Mutations in an antibody Fv designed against an ASCH domain-containing protein

Target, an ASCH domain-containing protein from Gammaproteobacteria: MNDAIISIKPKHVENILSGSKTVELRTRSINLPAGSRLWVYTTLPVGKVRLSMEIEFIEILPPKEIWKKHGKKICISKKEFDEYTKDRDVVSAIGLRNICPLDEDICLETMREYEENFQPPQFISRLYPERALYAAFYA

Starting Fv, with heavy (HC) and light (LC) chains each numbered sequentially: VH: EVQLVESGGGLVQPGGSLRLSCAASGFTSDVYVINWVRQAPGKGLEWVGFIFTTPTSDTTEYSTSVKGRFTISRDNSKNTLYLQMNSLRAEDTAVYYCARERRGFRLDFWGQGTLVTVSS VL: DIQMTQSPSSLSASVGDRVTITCRASSSINTVHWYQQKPGKAPKLLIYDTSKLQSGVPSRFSGSGSGTDYTLTISSLQPEDFATYYCQQFKKRRTTFGQGTKLEIK

A model of the two together, with the target as the first chain:
Amino acid sequence: MNDAIISIKPKHVENILSGSKTVELRTRSINLPAGSRLWVYTTLPVGKVRLSMEIEFIEILPPKEIWKKHGKKICISKKEFDEYTKDRDVVSAIGLRNICPLDEDICLETMREYEENFQPPQFISRLYPERALYAAFYA
Amino acid sequence: EVQLVESGGGLVQPGGSLRLSCAASGFTSDVYVINWVRQAPGKGLEWVGFIFTTPTSDTTEYSTSVKGRFTISRDNSKNTLYLQMNSLRAEDTAVYYCARERRGFRLDFWGQGTLVTVSS
Amino acid sequence: DIQMTQSPSSLSASVGDRVTITCRASSSINTVHWYQQKPGKAPKLLIYDTSKLQSGVPSRFSGSGSGTDYTLTISSLQPEDFATYYCQQFKKRRTTFGQGTKLEIK
């Protein structure tokens, strides 16, 4: 099973939890297959893993194609989208499904008790079964 | 409805060996952590070690007092955990518990324990 | 290894008393858990992450602390609270317990 930790801003996490946002936009390739599970670190000021979710699809297309196809599901304004994708030939749309809120949020301090040098990823980091954090998220 | 039942305790001479079992059931995931904790008669709790199990791997850690002498393992069905104790010493005399670890080393469910007596 | 030293080692108290048990780490730690153990029984998780009550634990139990000094408080002692109490620390996938505090009826 392919697992990863992804960092997402609090506003976008709330939109995912409400069901309004079903596509996550990134300017860099994610390099994970559909079916992979993403553990969502909600960035400061929240600073916690609050949910996991599954990758439904990954599409790498020019920004105008992504907006046309997925714009409403990304939950950002056209202005924000244009600024975020400025100067990019392609961007990644990550389809999201099977949203699972955790029973108990996992704070950064708890994660560091498993992996002392853990830093939230700037983008995404693989969560291999051999990592101690794998136990924290599943156990 | 988590259940943990230890067995295999008994009397053994110093230098001998004994294998304890921990029958585990009611877990909702194939990924779990089981700890062994012991308690000498009239004494406090002492962590022995854990096994962290996934569908593809097992990882163990041991206290310094038992490392090299004790081995934690599981069967192929993943329903039973073992504590293999070798080169036993009088100070290994204790009730041995298995306990489920929740996130953050929270031992939130314990078996009833099994007594090991190491005596000549 | 981080040593956990509990104080007092034993304590006599009456029903209704406020009881405080302390746990001191040999070096700074981030959190502790507290366990209650009655004679002939396995330990029971009482408080985790320093101050959070495990499900089913009465609100008269509370925990606090940081760094090297942590406390468990029982605000109004009940007959069923006479037991031995242990603190637990963990760091780098290893754990140690305090030596225990026996709480006896006066």

All structures and binding outcomes described here came from a model, and none was measured.

1. HC V31→I + HC S57→N + HC E101→S + LC F90→Y was predicted to bind far worse than the starting Fv, which remained the working design. Beforehand, HC V31 in CDR-H1 lay against target Y134 and Y138, and LC F90 in CDR-L3 against target E113. HC S57 only grazed target P129, as HC E101 did target Y114 and A139. The variant could not be placed reliably on the target, and no single mutation could be blamed.

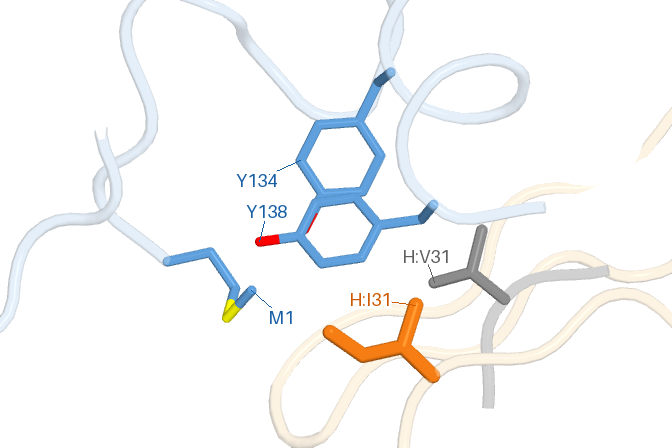
HC V31→I near target M1, Y134 and Y138, with the old side chain in gray, the new one in orange and target residues in blue. Each close-up shows one of several predicted models, with close polar atoms joined by dashes; the discussion ignores those that don't recur across predictions.

2. LC T95→S was expected to help, and it entered the working design. Neither side chain at this CDR-L3 position made a steady contact with the target. Elsewhere, HC T56 gained a hydrogen bond to target E130, HC R103 met target L102 and HC F105 settled against target E113, while HC T54 left target Y134. Removing a methyl group may have let the loops sit differently, so any benefit was probably indirect.

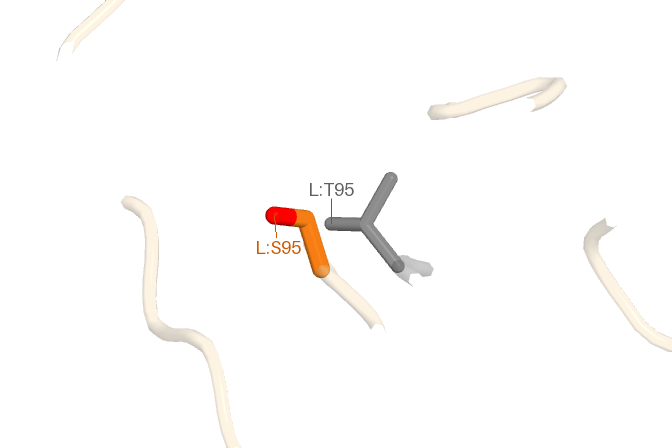
LC T95→S, with no target residue close enough to be drawn.

3. HC S29→N + HC T54→R + HC F105→Q + LC F90→L was expected to be a much weaker binder and was dropped. HC N29, R54 and Q105 formed new hydrogen bonds to the backbone of target Y138, E130 and E113, respectively, and LC L90 still touched target E113. However, that glutamate lost its packing with the HC F105 ring and LC K91, along with its hydrogen bond to the LC K92 backbone. The added polar contacts may not have repaid the disruption around this helical residue.

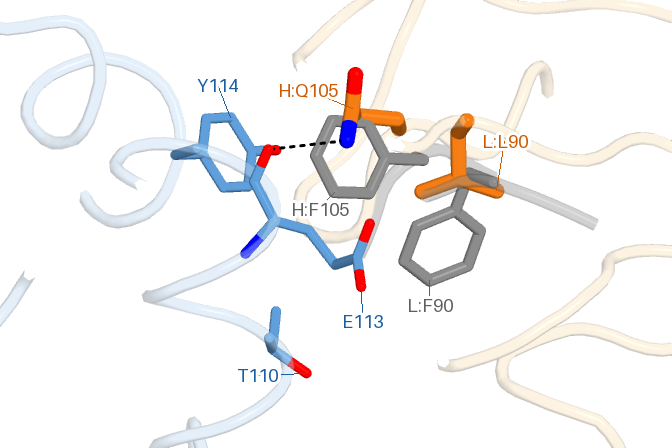
HC F105→Q + LC F90→L with target T110, E113 and Y114.

4. LC R93→T was expected to hurt greatly and was not kept. The CDR-L3 arginine had rested against target Y114 and A132 and shared a backbone-to-backbone hydrogen bond with target E113. With threonine, no dependable binding pose emerged. A short, β-branched side chain probably could not span the same surface, and it may also have shifted the loop backbone.

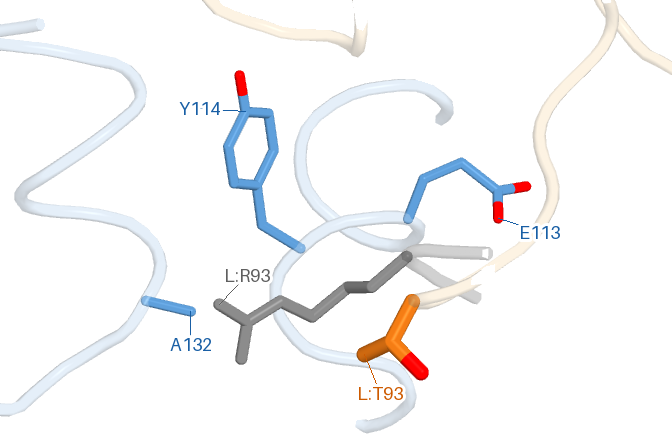
LC R93→T laid onto the earlier design's pose, with target E113, Y114 and A132.

5. LC F90→Y, this time alone, was predicted to bind worse, so phenylalanine stayed. Tyrosine still lay against target E113, and HC T54 regained target Y134. HC T56 lost its hydrogen bond to target E130, however, and HC R103 lost both its contact with target L102 and a salt bridge with target D103. Accommodating the extra hydroxyl may have shifted the Fv, although the local contact did not explain the result.

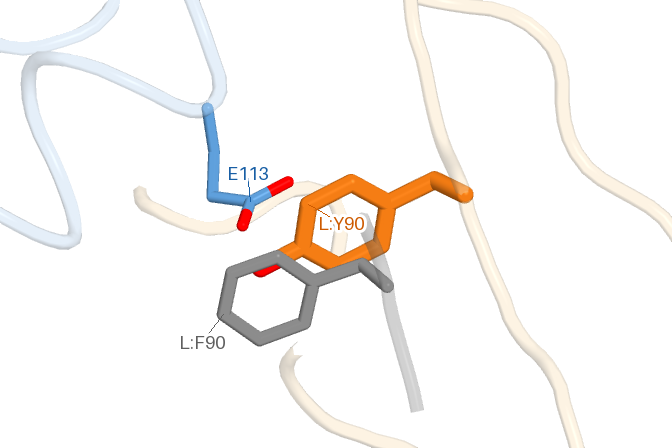
LC F90→Y beside target E113.

6. HC T54→D + HC T56→R + HC E101→F + LC K52→R was predicted to bind much worse and was discarded. In the working design, HC T54 and T56 of CDR-H2 engaged target loop residues P129 and E130, HC E101 made only glancing contacts, and LC K52 in CDR-L2 formed a salt bridge with target E104. The variant had no reliable pose. New charges in CDR-H2 or added bulk in CDR-H3 could have been responsible, but their effects could not be separated.

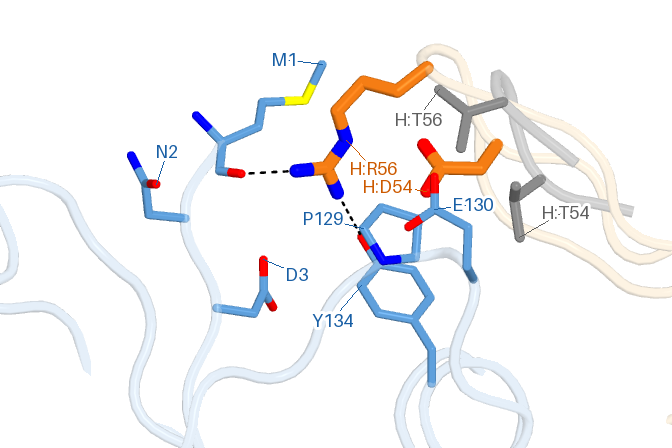
HC T56→R + HC T54→D with target M1, N2, D3, P129, E130 and Y134.

7. A far weaker binder was also expected from HC T54→D + HC G104→A + LC K91→P + LC R93→I, and the working design stood. The original residues had contacted target P129, E113, Y114 and A132, whereas the variant's placement was uncertain. Proline may have distorted CDR-L3, and replacing LC R93 with a β-branched residue echoed step 4, though this step isolated neither effect.

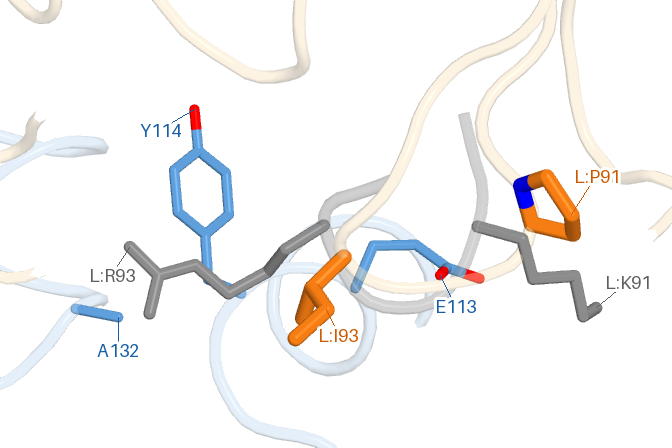
LC R93→I + LC K91→P laid onto the earlier design's pose, with target E113, Y114 and A132.

8. LC K91→S was expected to hurt severely and was rejected. The CDR-L3 lysine had leaned on target E113, while serine made no lasting contact. The neighboring LC K92 lost its backbone hydrogen bond to target E113, and HC T56 lost its bond to target E130, although HC T54 regained target Y134. The long, positively charged side chain probably helped hold the loop against this acidic part of the helix.

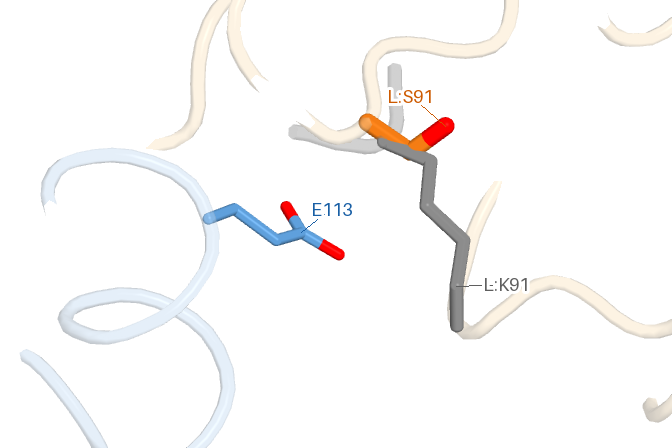
LC K91→S beside target E113.

9. HC G104→A was predicted to bind about as well as the working design, which was left unchanged. Both residues hydrogen-bonded to target Y114 through the CDR-H3 backbone, suggesting that there was room for a methyl group. HC R102 and R106 gained salt bridges with target D103 and E104, respectively, while HC R103 lost target L102 and D103 and HC T56 lost target E130. These exchanges may have roughly cancelled.

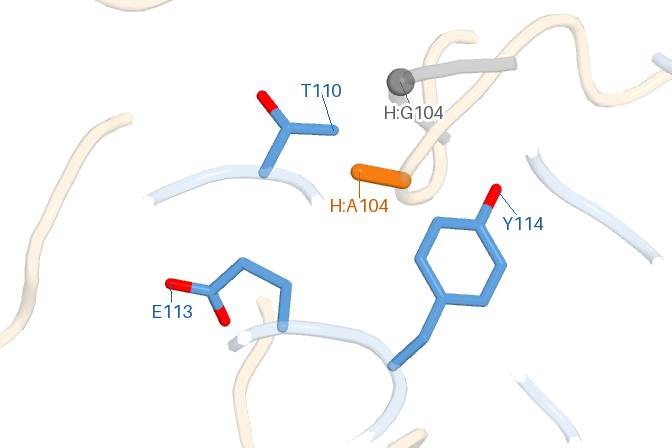
HC G104→A with target T110, E113 and Y114.

10. LC Y48→Q was expected to give a stronger binder and was carried forward. This framework tyrosine had both packed against and hydrogen-bonded to target loop residue E104, and glutamine kept only the hydrogen bond. HC R103 now lay against target E104 and HC F105 reached target T110, while HC T56 lost its bond to target E130. Removing the bulky phenol may have allowed CDR-H3 to settle more favorably.

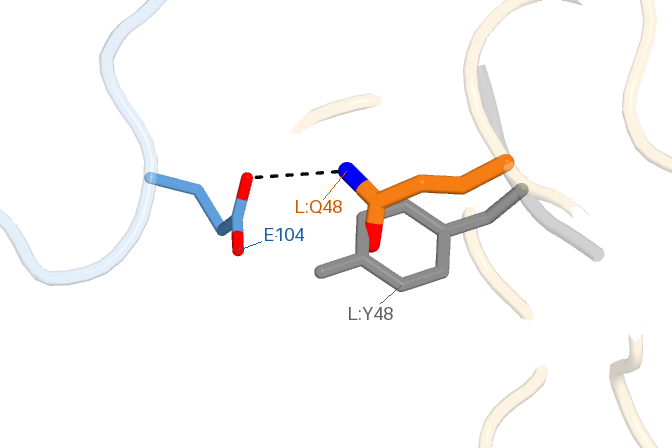
LC Y48→Q beside target E104.

11. HC Y32→S + HC F52→Y + HC G104→A + LC F90→M was predicted to bind better, and all four mutations joined the working design. In CDR-H2, HC Y52 kept target A135, gave up target Y134 and hydrogen-bonded to the backbone of target P129, as the phenylalanine side chain could not. HC S32 lacked the tyrosine's faint contact with target A139. HC A104 kept its backbone bond to target Y114 and added packing against target E113, which LC M90 also touched. HC R102 and R103 gained salt bridges with target D103 and E104, respectively, although HC R103 shed other contacts and HC E101 came near the like charge of target E113. No single mutation could be credited, and the alanine alone had been neutral in step 9.

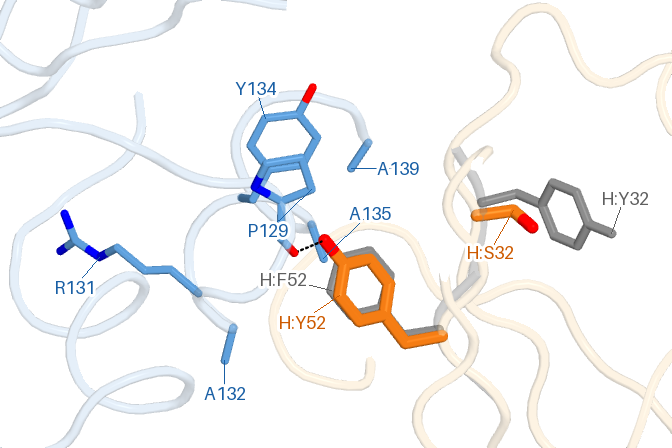
HC F52→Y + HC Y32→S with target P129, R131, A132, Y134, A135 and A139.

12. HC T54→S was expected to make little difference, and threonine was retained. Serine preserved the contact with target P129, while HC P55 met target Y134 and HC T56 recovered its hydrogen bond to target E130. The threonine methyl group thus seemed dispensable, and the added contacts brought no clear predicted gain.

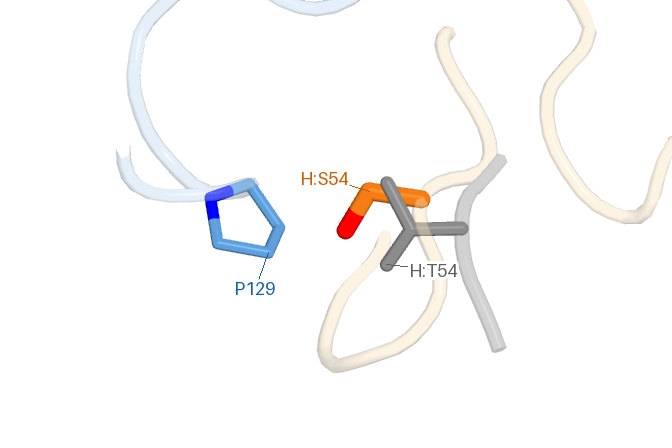
HC T54→S beside target P129.

13. LC Q48→F left predicted binding essentially unchanged and was not adopted. Phenylalanine only brushed target E104, to which glutamine had hydrogen-bonded, and the salt bridges from HC R103 and LC K52 to that residue also disappeared. The contacts did not explain why these losses were tolerated. Neither a hydrogen bond nor the absence of a ring appeared essential at this position.

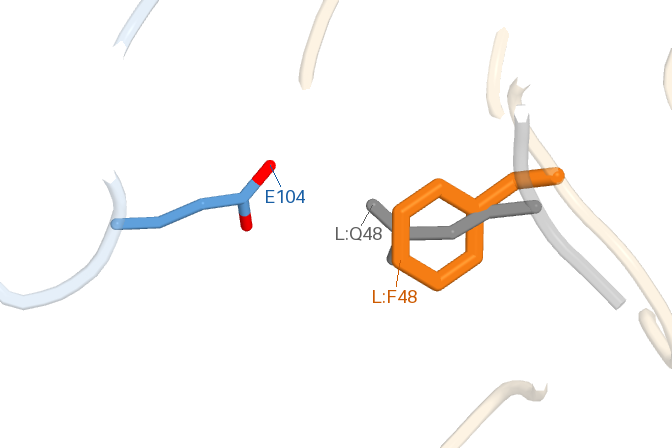
LC Q48→F beside target E104.

14. HC F105→L was predicted to bind far worse and was set aside. The CDR-H3 phenylalanine had pressed against target E113, but leucine found no steady contact. LC M90 also lost target E113, and HC R103 lost target A139. New contacts from LC N30 to target E113 and relief of the like-charge approach by HC E101 evidently did not compensate. The broad aromatic ring probably supplied a reach and shape that hydrophobicity alone could not.

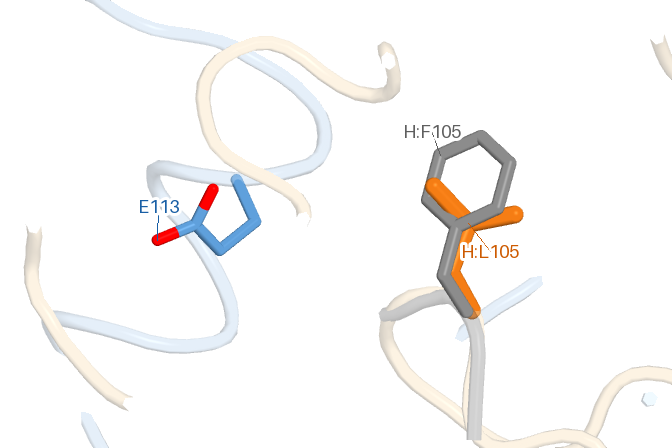
HC F105→L beside target E113.

The best design overall was that of step 11, carrying HC Y32→S + HC F52→Y + HC G104→A + LC Y48→Q + LC F90→M + LC T95→S. It was predicted to bind far better than the starting Fv, and its interface was modelled with confidence.

Final sequence: VH: EVQLVESGGGLVQPGGSLRLSCAASGFTSDVSVINWVRQAPGKGLEWVGFIYTTPTSDTTEYSTSVKGRFTISRDNSKNTLYLQMNSLRAEDTAVYYCARERRAFRLDFWGQGTLVTVSS VL: DIQMTQSPSSLSASVGDRVTITCRASSSINTVHWYQQKPGKAPKLLIQDTSKLQSGVPSRFSGSGSGTDYTLTISSLQPEDFATYYCQQMKKRRSTFGQGTKLEIK

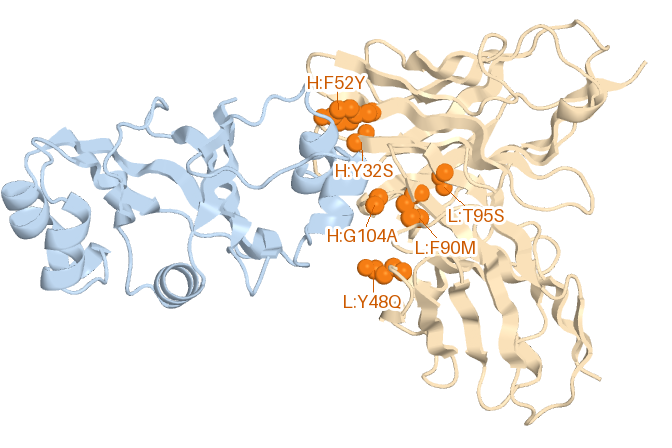
The whole final complex, with the target in pale blue, the binder in pale orange and the side chains that differ from the start as orange spheres.

Taken together, the predictions favored a binder that enclosed the target helix at E113 and Y114. Single mutations supported an aromatic ring at HC 105 and long, basic side chains at LC 91 and LC 93. Around them, the backbones of LC K92 and R93 bonded to target E113, and LC K92 paired with target E116. Either glycine or alanine suited HC 104, whose backbone bonded to target Y114. LC 90 accepted nonpolar phenylalanine or, alongside other mutations, methionine.

On one flank, the favored design met acidic target D103 and E104 with HC R102, R103 and R106 and LC K52, although some of these salt bridges appeared dispensable. Glutamine was preferred to tyrosine at LC 48, and phenylalanine later matched glutamine. On the other flank, HC V31 covered target Y134 and Y138, while HC Y52 and a threonine or serine at HC 54 engaged target P129. Serine was favored over threonine at LC 95 despite making no steady contact. The predictions argued against shortening LC K91 or R93, removing the HC F105 ring, placing tyrosine at LC 90, or accepting extra hydrogen bonds at the cost of packing around target E113.